The target is the large ribosomal subunit protein eL14 domain-containing protein from Candida.

Target sequence: MSSTVKAANWRFVEVGRIVLVENKDLATIVEIIDQKRALIDGPKVPRQAISLAKVTLTPIVLPNLPRGARSATVQKKWAASEVDNKWSSSAWAKKLATKERRSQLSDFERFQVMVLKKQRRYATKKALAKA

Starting binder: PSLEDMLEDFADLMEAVPLGEDYQGFILKNARIDLINQLEEVDDSDLSDEEKKVNFLELLKSFRQFLKDQGITGEAYDRYMMYVDAFEAAINQY

In silico complex, binder last:
């Protein structure tokens, strides 16, 4: 019997799920419109229908959010769940911020990073093949 | 290479797979992000390498089952499964 195996956790589209809109601002899903779209609302994101292809699911869910909740209800549930604090402290948010900064690097800087990664991998493969 | 190096390579390969702008692409994108984040949590933990290997294999198994349960198919899915197979083989040899 081992307690060292962590149970996998997979995120779903659901009412109350916090999503990252175009890798910038957080919103919550208020209603699922269809397989391609959801109604979202958040402090920095005006209430709108959005293509699910433009959002990324987060592990944060507002508990007991009513379907079709008004913006005031969303704001209250958002504050009560401390969404902004949970997000700012998450390792995932830090990784997204790092990826965003890398995408803003100059073409030369991005090329240098790619070359160094390939050189490291090549050297490792060559050493292993020798063994 | 270390388990961390192998995970980094796996994540890079997975991120390079082109995804559609349809519902299957959305599911694949988010499942990939979930998988990589959970694998990185295991890698960052204080677990031994043997415990990390077990957790990696269980997460990969769960990832396959999740996508199967969602009914995902297609070229991107097949590419993901190819990389998952390669990563599992590398983990078992580590």
């Amino acid at each position: 019997m081992s307690s060292t195996v962590k149970a996998a956790n997979w995120r779903f589209v659901e009412v109350g799920r916090i999503v990252l809109v175009e890798n910038k601002d957080l919103a919550t899903i208020v209603e699922i419109i269809d397989q391609k779209r959801a109604l979202i609302d958040g402090p920095k994101v005006p209430r709108q229908a959005i293509s699910l292809a433009k959002v990324t699911l987060t592990p944060i869910v507002l508990p007991n959010l009513p379907r079709g909740a008004r913006s005031a209800t969303v704001q209250k549930k958002w504050a009560a769940s401390e969404v902004d604090n949970k997000w700012s402290s998450s390792a995932w948010a830090k990784k997204l911020a790092t990826k965003e900064r890398r995408s803003q690097l100059s073409d030369f800087e991005r090329f240098q990073v790619m070359v160094l990664k390939k050189q490291r991998r090549y050297a490792t493969k060559k050493a292993l093949a020798k063994a | 290479p270390s388990l961390e190096d192998m995970l980094e390579d796996f994540a890079d390969l997975m991120e390079a797979v082109p995804l559609g702008e349809d519902y299957q692409g959305f599911i694949l994108k988010n499942a990939r992000i979930d998988l990589i984040n959970q694998l990185e949590e295991v890698d960052d933990s204080d677990l031994s390498d043997e415990e990390k290997k077990v957790n990696f294999l269980e997460l990969l198994k769960s990832f396959r089952q999740f996508l199967k349960d969602q009914g995902i198919t297609g070229e991107a899915y097949d590419r993901y499964m190819m990389y998952v197979d390669a990563f599992e083989a590398a983990i078992n040899q580590y």

Every structure and binding outcome here is computed, not measured.

How does the Asn37Gly mutant stack up against the starting design on binding?

Prediction: Roughly level. The starting binder has no reliable placement on the target, so its contacts are unknown. Glycine leaves this position in the binder's second helix without a side chain or any lasting contact, and the edit is dropped.

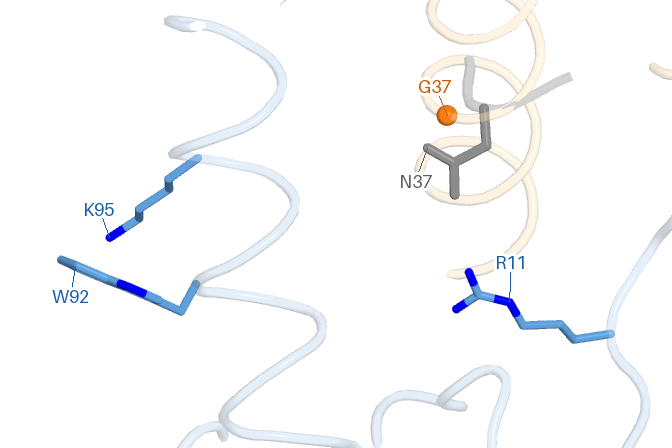
Asn37Gly is shown with target Arg11, Trp92 and Lys95, with the old side chain gray, the new one orange and target residues blue. These views use one predicted model apiece and draw its polar contacts as dashes; a bond that most other predictions lack is treated as absent in the text.

Does Glu40Lys make this a weaker binder?

Prediction: Not weaker, just about equivalent. The edit reverses a charge on the second helix, but neither version docks convincingly, so there are no contacts to compare. The starting design stays.

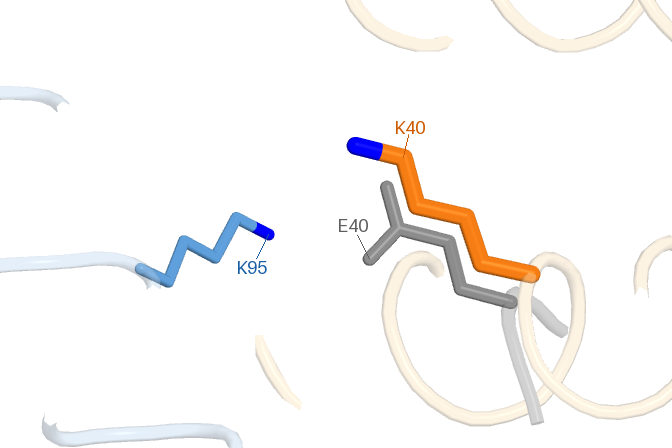
Glu40Lys is shown with target Lys95.

What does Gln38Glu do to the binder's affinity for the target?

Prediction: It lowers the expected affinity. A neutral amide on the second helix becomes an acid, but with both placements uncertain, contacts cannot explain the loss. The binder keeps Gln38.

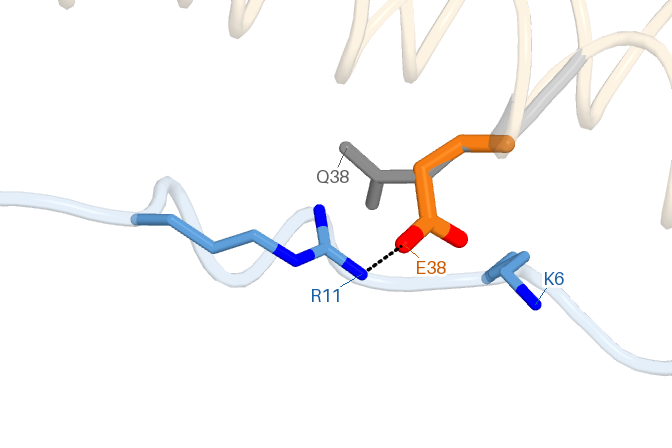
Gln38Glu is shown with target Lys6 and Arg11, with the old binder laid onto the new pose.

How does Asn37Gln compare with the best design so far?

Prediction: It probably outperforms it by a wide margin. The binder now has a well-defined placement, in which its Gln37 hydrogen-bonds to target Arg11 and rests against target Trp92. Glutamine carries the same amide as asparagine one carbon farther out, and that reach plausibly lets it engage both. The edit is carried forward.

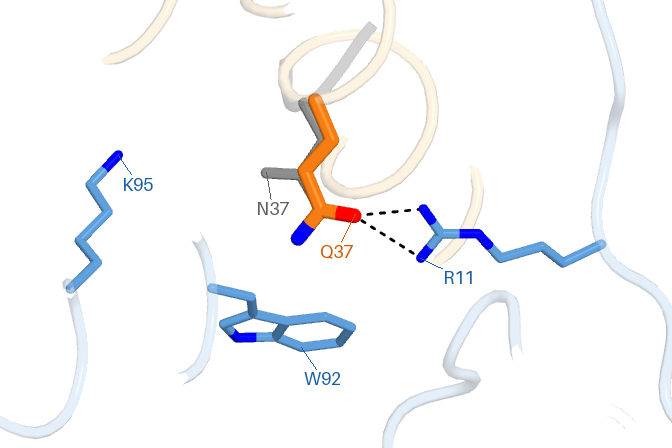
Asn37Gln is shown with target Arg11, Trp92 and Lys95.

Is it true that Ser62Tyr would impair recognition of the target?

Prediction: True, modelled recognition suffers badly. Ser62, on the binder's third helix, sits against target Trp10 and hydrogen-bonds to it. Tyrosine touches target Val5 instead, and binder Leu59 loses target Ala8, suggesting that the ring is too bulky here. New salt bridges from binder Asp5 and Glu15 to target Arg120 and Lys99, respectively, do not compensate. Serine stays.

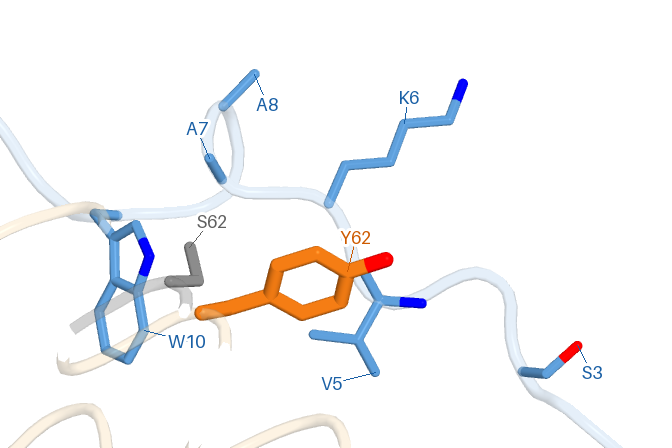
Ser62Tyr is shown with target Val5, Ala8, Trp10 and their neighbours.

If the Asp9Glu mutant were built, would it beat the best design so far at binding?

Prediction: Probably not; they would be about even. Asp9, on the binder's first helix, touches and hydrogen-bonds to target Thr124, whereas the longer glutamate finds no consistent partner. That bond seems to matter little, and the edit is not kept.

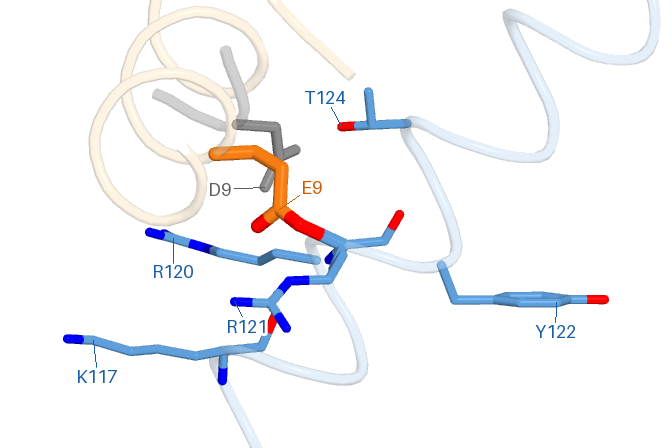
Asp9Glu is shown with target Lys117, Arg120, Arg121, Tyr122 and Thr124.

Where does Asn30Asp stand against the best design so far?

Prediction: Roughly level. On the second helix, either residue lies against target Leu57 and hydrogen-bonds to its backbone, as their similar shapes would suggest. Binder Asp5 and Asp12 gain salt bridges to target Arg120 and Arg121, while binder Phe26 trades target Val13 and Leu57 for Lys36. With no net benefit, asparagine stays.

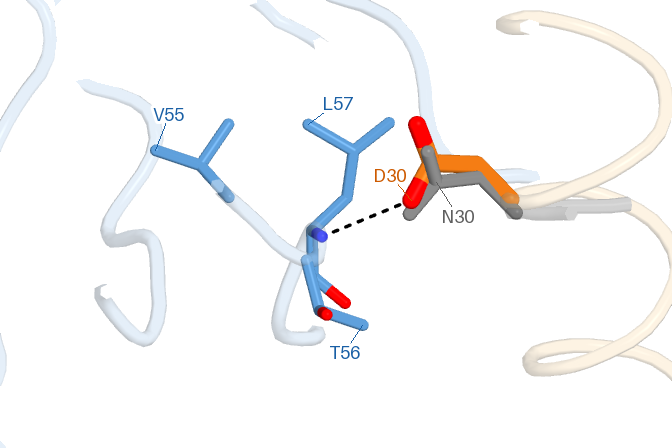
Asn30Asp is shown with target Val55, Thr56 and Leu57.

Might Leu35Tyr weaken binding to the target?

Prediction: Yes, predicted binding is far weaker. Leu35, on the binder's second helix, nestles against target Trp10, but with tyrosine the binder no longer docks reliably. The larger, more polar side chain may not fit beside the tryptophan. The edit is discarded.

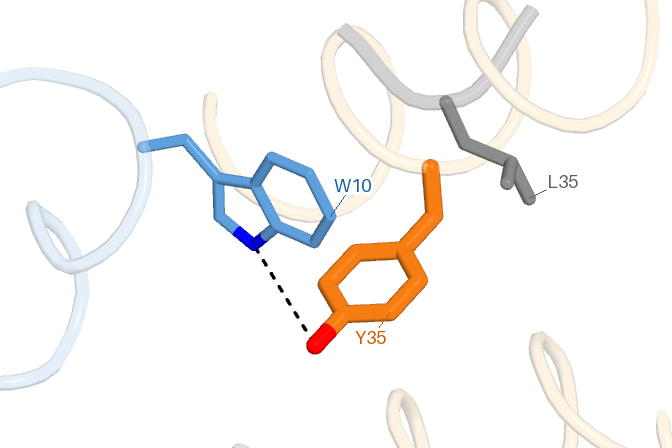
Leu35Tyr is shown with target Trp10.

What effect does Leu13Asp have on affinity?

Prediction: Nothing meaningful; computed affinity holds steady. Leu13, on the binder's first helix, leans on target Arg121 and Lys125. Aspartate forms a salt bridge with that arginine instead, while binder Glu8 pairs with target Lys117 and binder Asp5 touches target Arg120. Charge pairing appears to offset the lost packing and no more, so leucine stays.

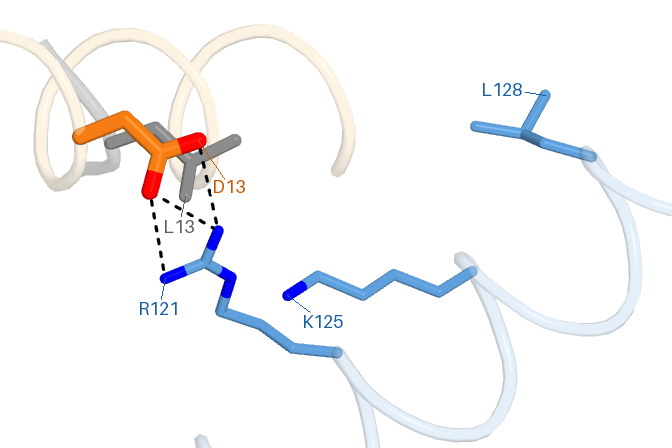
Leu13Asp is shown with target Arg121, Lys125 and Leu128.

How does Asp9Tyr fare beside the best design so far?

Prediction: It probably matches it. Tyrosine gives up the hydrogen bond and packing with target Thr124 and makes no stable contact in return. As with glutamate, the loss seems to cost little. The binder retains Asp9.

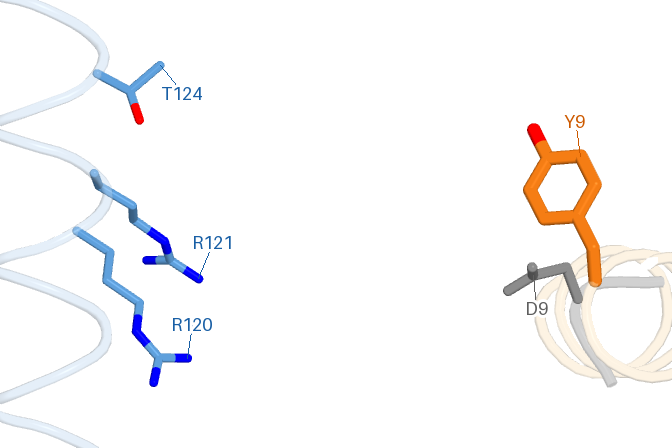
Asp9Tyr is shown with target Arg120, Arg121 and Thr124.

Lys29Arg would impair recognition of the target: true or false?

Prediction: False; recognition is expected to improve. Lys29, on the binder's second helix, hydrogen-bonds to the backbone of target Ala53 and Val55. Arginine preserves those bonds and adds others to target Thr56 and the backbone of target Leu52. Its broad guanidinium group can donate hydrogen bonds in several directions, which likely suits this cluster of acceptors. The edit is carried forward alongside Asn37Gln.

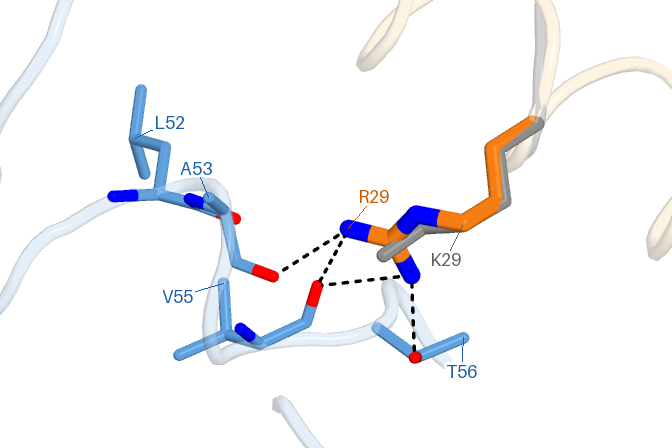
Lys29Arg is shown with target Leu52, Ala53, Val55 and Thr56, with the old binder laid onto the new pose.

Supposing Gln37Leu were made, would it bind better than the best design so far?

Prediction: Probably not; it would fall far short. Leucine still meets target Trp92, but its hydrocarbon side chain cannot reproduce the hydrogen bond to target Arg11. Packing alone appears insufficient here, and glutamine stays.

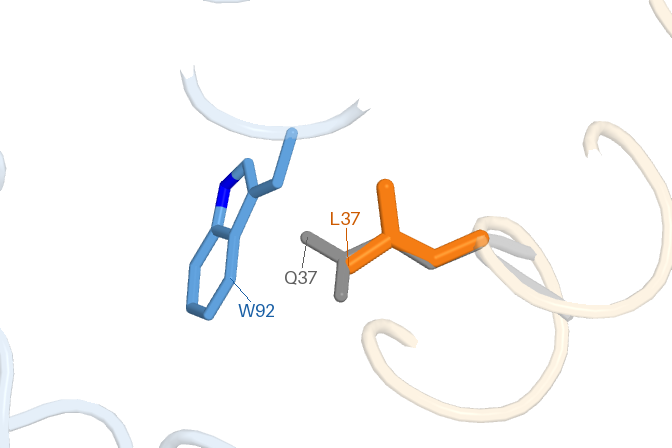
Gln37Leu is shown with target Trp92, with the old binder laid onto the new pose.

How does Ser62Gln measure up to the best design so far?

Prediction: Behind it. Glutamine still touches target Trp10 but lacks serine's hydrogen bond to it, and binder Leu59 again parts from target Ala8. Together with the tyrosine mutant, this suggests that the side chain needs to be small as well as polar. The edit is dropped.

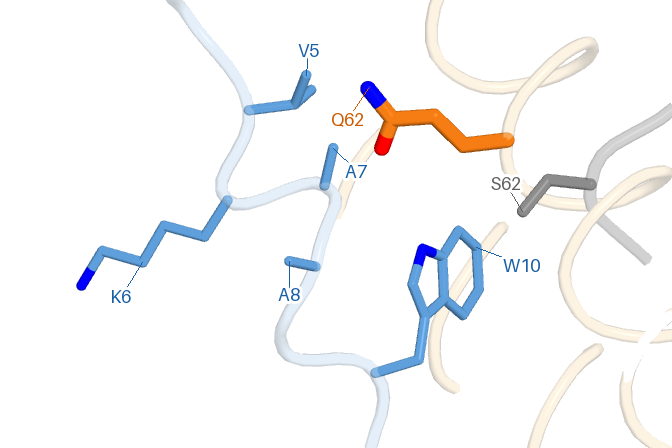
Ser62Gln is shown with target Val5, Lys6, Ala7, Ala8 and Trp10.

Would Asp34Asn leave the design a weaker binder?

Prediction: Not weaker; it is modelled as stronger, in fact. Asp34, on the binder's second helix, lies against target Trp10 and Arg11, forming a salt bridge with the arginine and a hydrogen bond to its backbone. Asparagine gives up the salt bridge but keeps the packing, and hydrogen-bonds to target Arg11 and the backbone of target Asn9. Binder Gln38 also gains packing against target Asn9, as does binder Asp9 against target Thr124. An amide can both donate and accept hydrogen bonds, which may serve this loop better than a charge. The edit is kept.

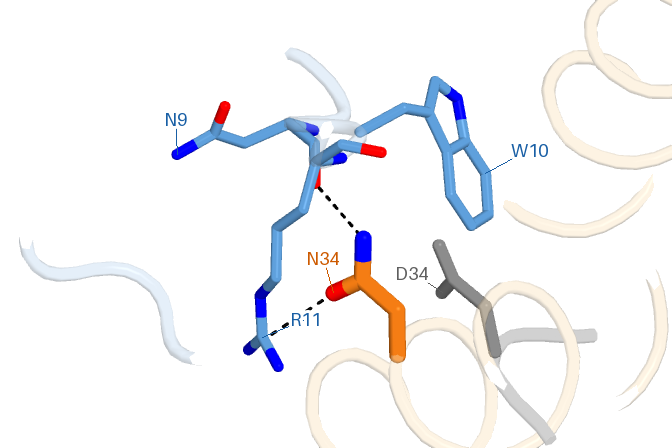
Asp34Asn is shown with target Asn9, Trp10 and Arg11.

What happens to affinity with Val54Ala?

Prediction: Little; expected affinity is about the same. On the third helix, valine and alanine both only graze target Val5, which may explain the tolerance. The salt bridge between binder Asp12 and target Arg121 disappears without evident cost. Valine stays.

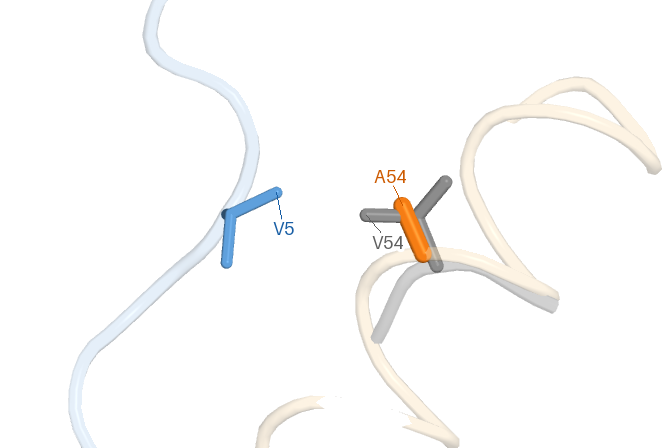
Val54Ala is shown with target Val5.

How does Tyr77Lys perform relative to the best design so far?

Prediction: It probably does about as well. Neither side chain at this fourth-helix position keeps contact with the target, so the swap presumably goes unfelt at the interface. It is not adopted.

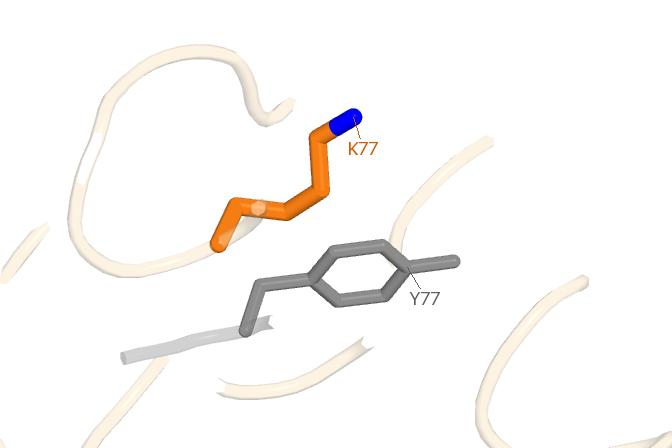
Tyr77Lys is shown with no target residue near enough to draw.

The best design overall combines Lys29Arg, Asp34Asn and Asn37Gln. It has a confidently modelled interface and is predicted to bind far better than the start.

Final binder: PSLEDMLEDFADLMEAVPLGEDYQGFILRNARINLIQQLEEVDDSDLSDEEKKVNFLELLKSFRQFLKDQGITGEAYDRYMMYVDAFEAAINQY

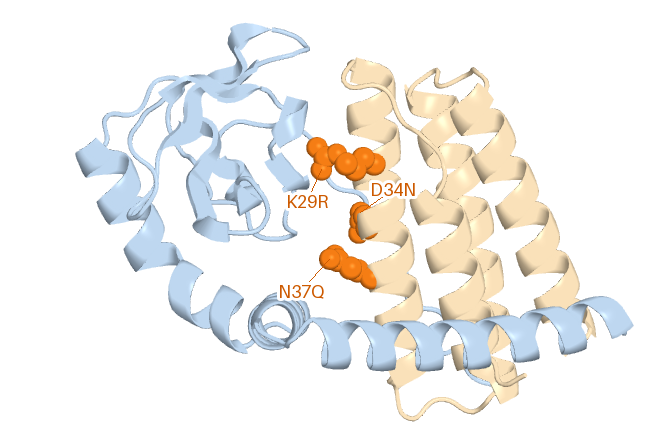
The final complex has the target in pale blue and the binder in pale orange, with the side chains from Lys29Arg, Asp34Asn and Asn37Gln as orange spheres.

The predictions favor a binder whose second helix offers well-placed hydrogen bonds: arginine at 29 for the target backbone at Leu52, Ala53 and Val55, a neutral amide at 34 for target Asn9 and Arg11, and glutamine at 37 for target Arg11 and Trp92. Binder position 37 seems to need both reach and polarity, since glycine, asparagine and leucine all do less well.

Around target Trp10, they favor leucine at binder position 35 and a small hydrogen-bonding serine at 62. Binder Phe63 and Phe66 also touch that ring, while binder Phe26 and Ile33 supply hydrophobic packing elsewhere, though no mutant tests these residues. Acids on the first helix complement target Lys117, Arg120 and Arg121, but extra salt bridges there bring no clear predicted gain, and the edits tried at binder positions 9, 13, 30, 54 and 77 make little difference. The changes to avoid, on these predictions, are bulkier side chains beside target Trp10, a purely hydrophobic residue at binder position 37 and, judging only from the starting design, an acid at 38.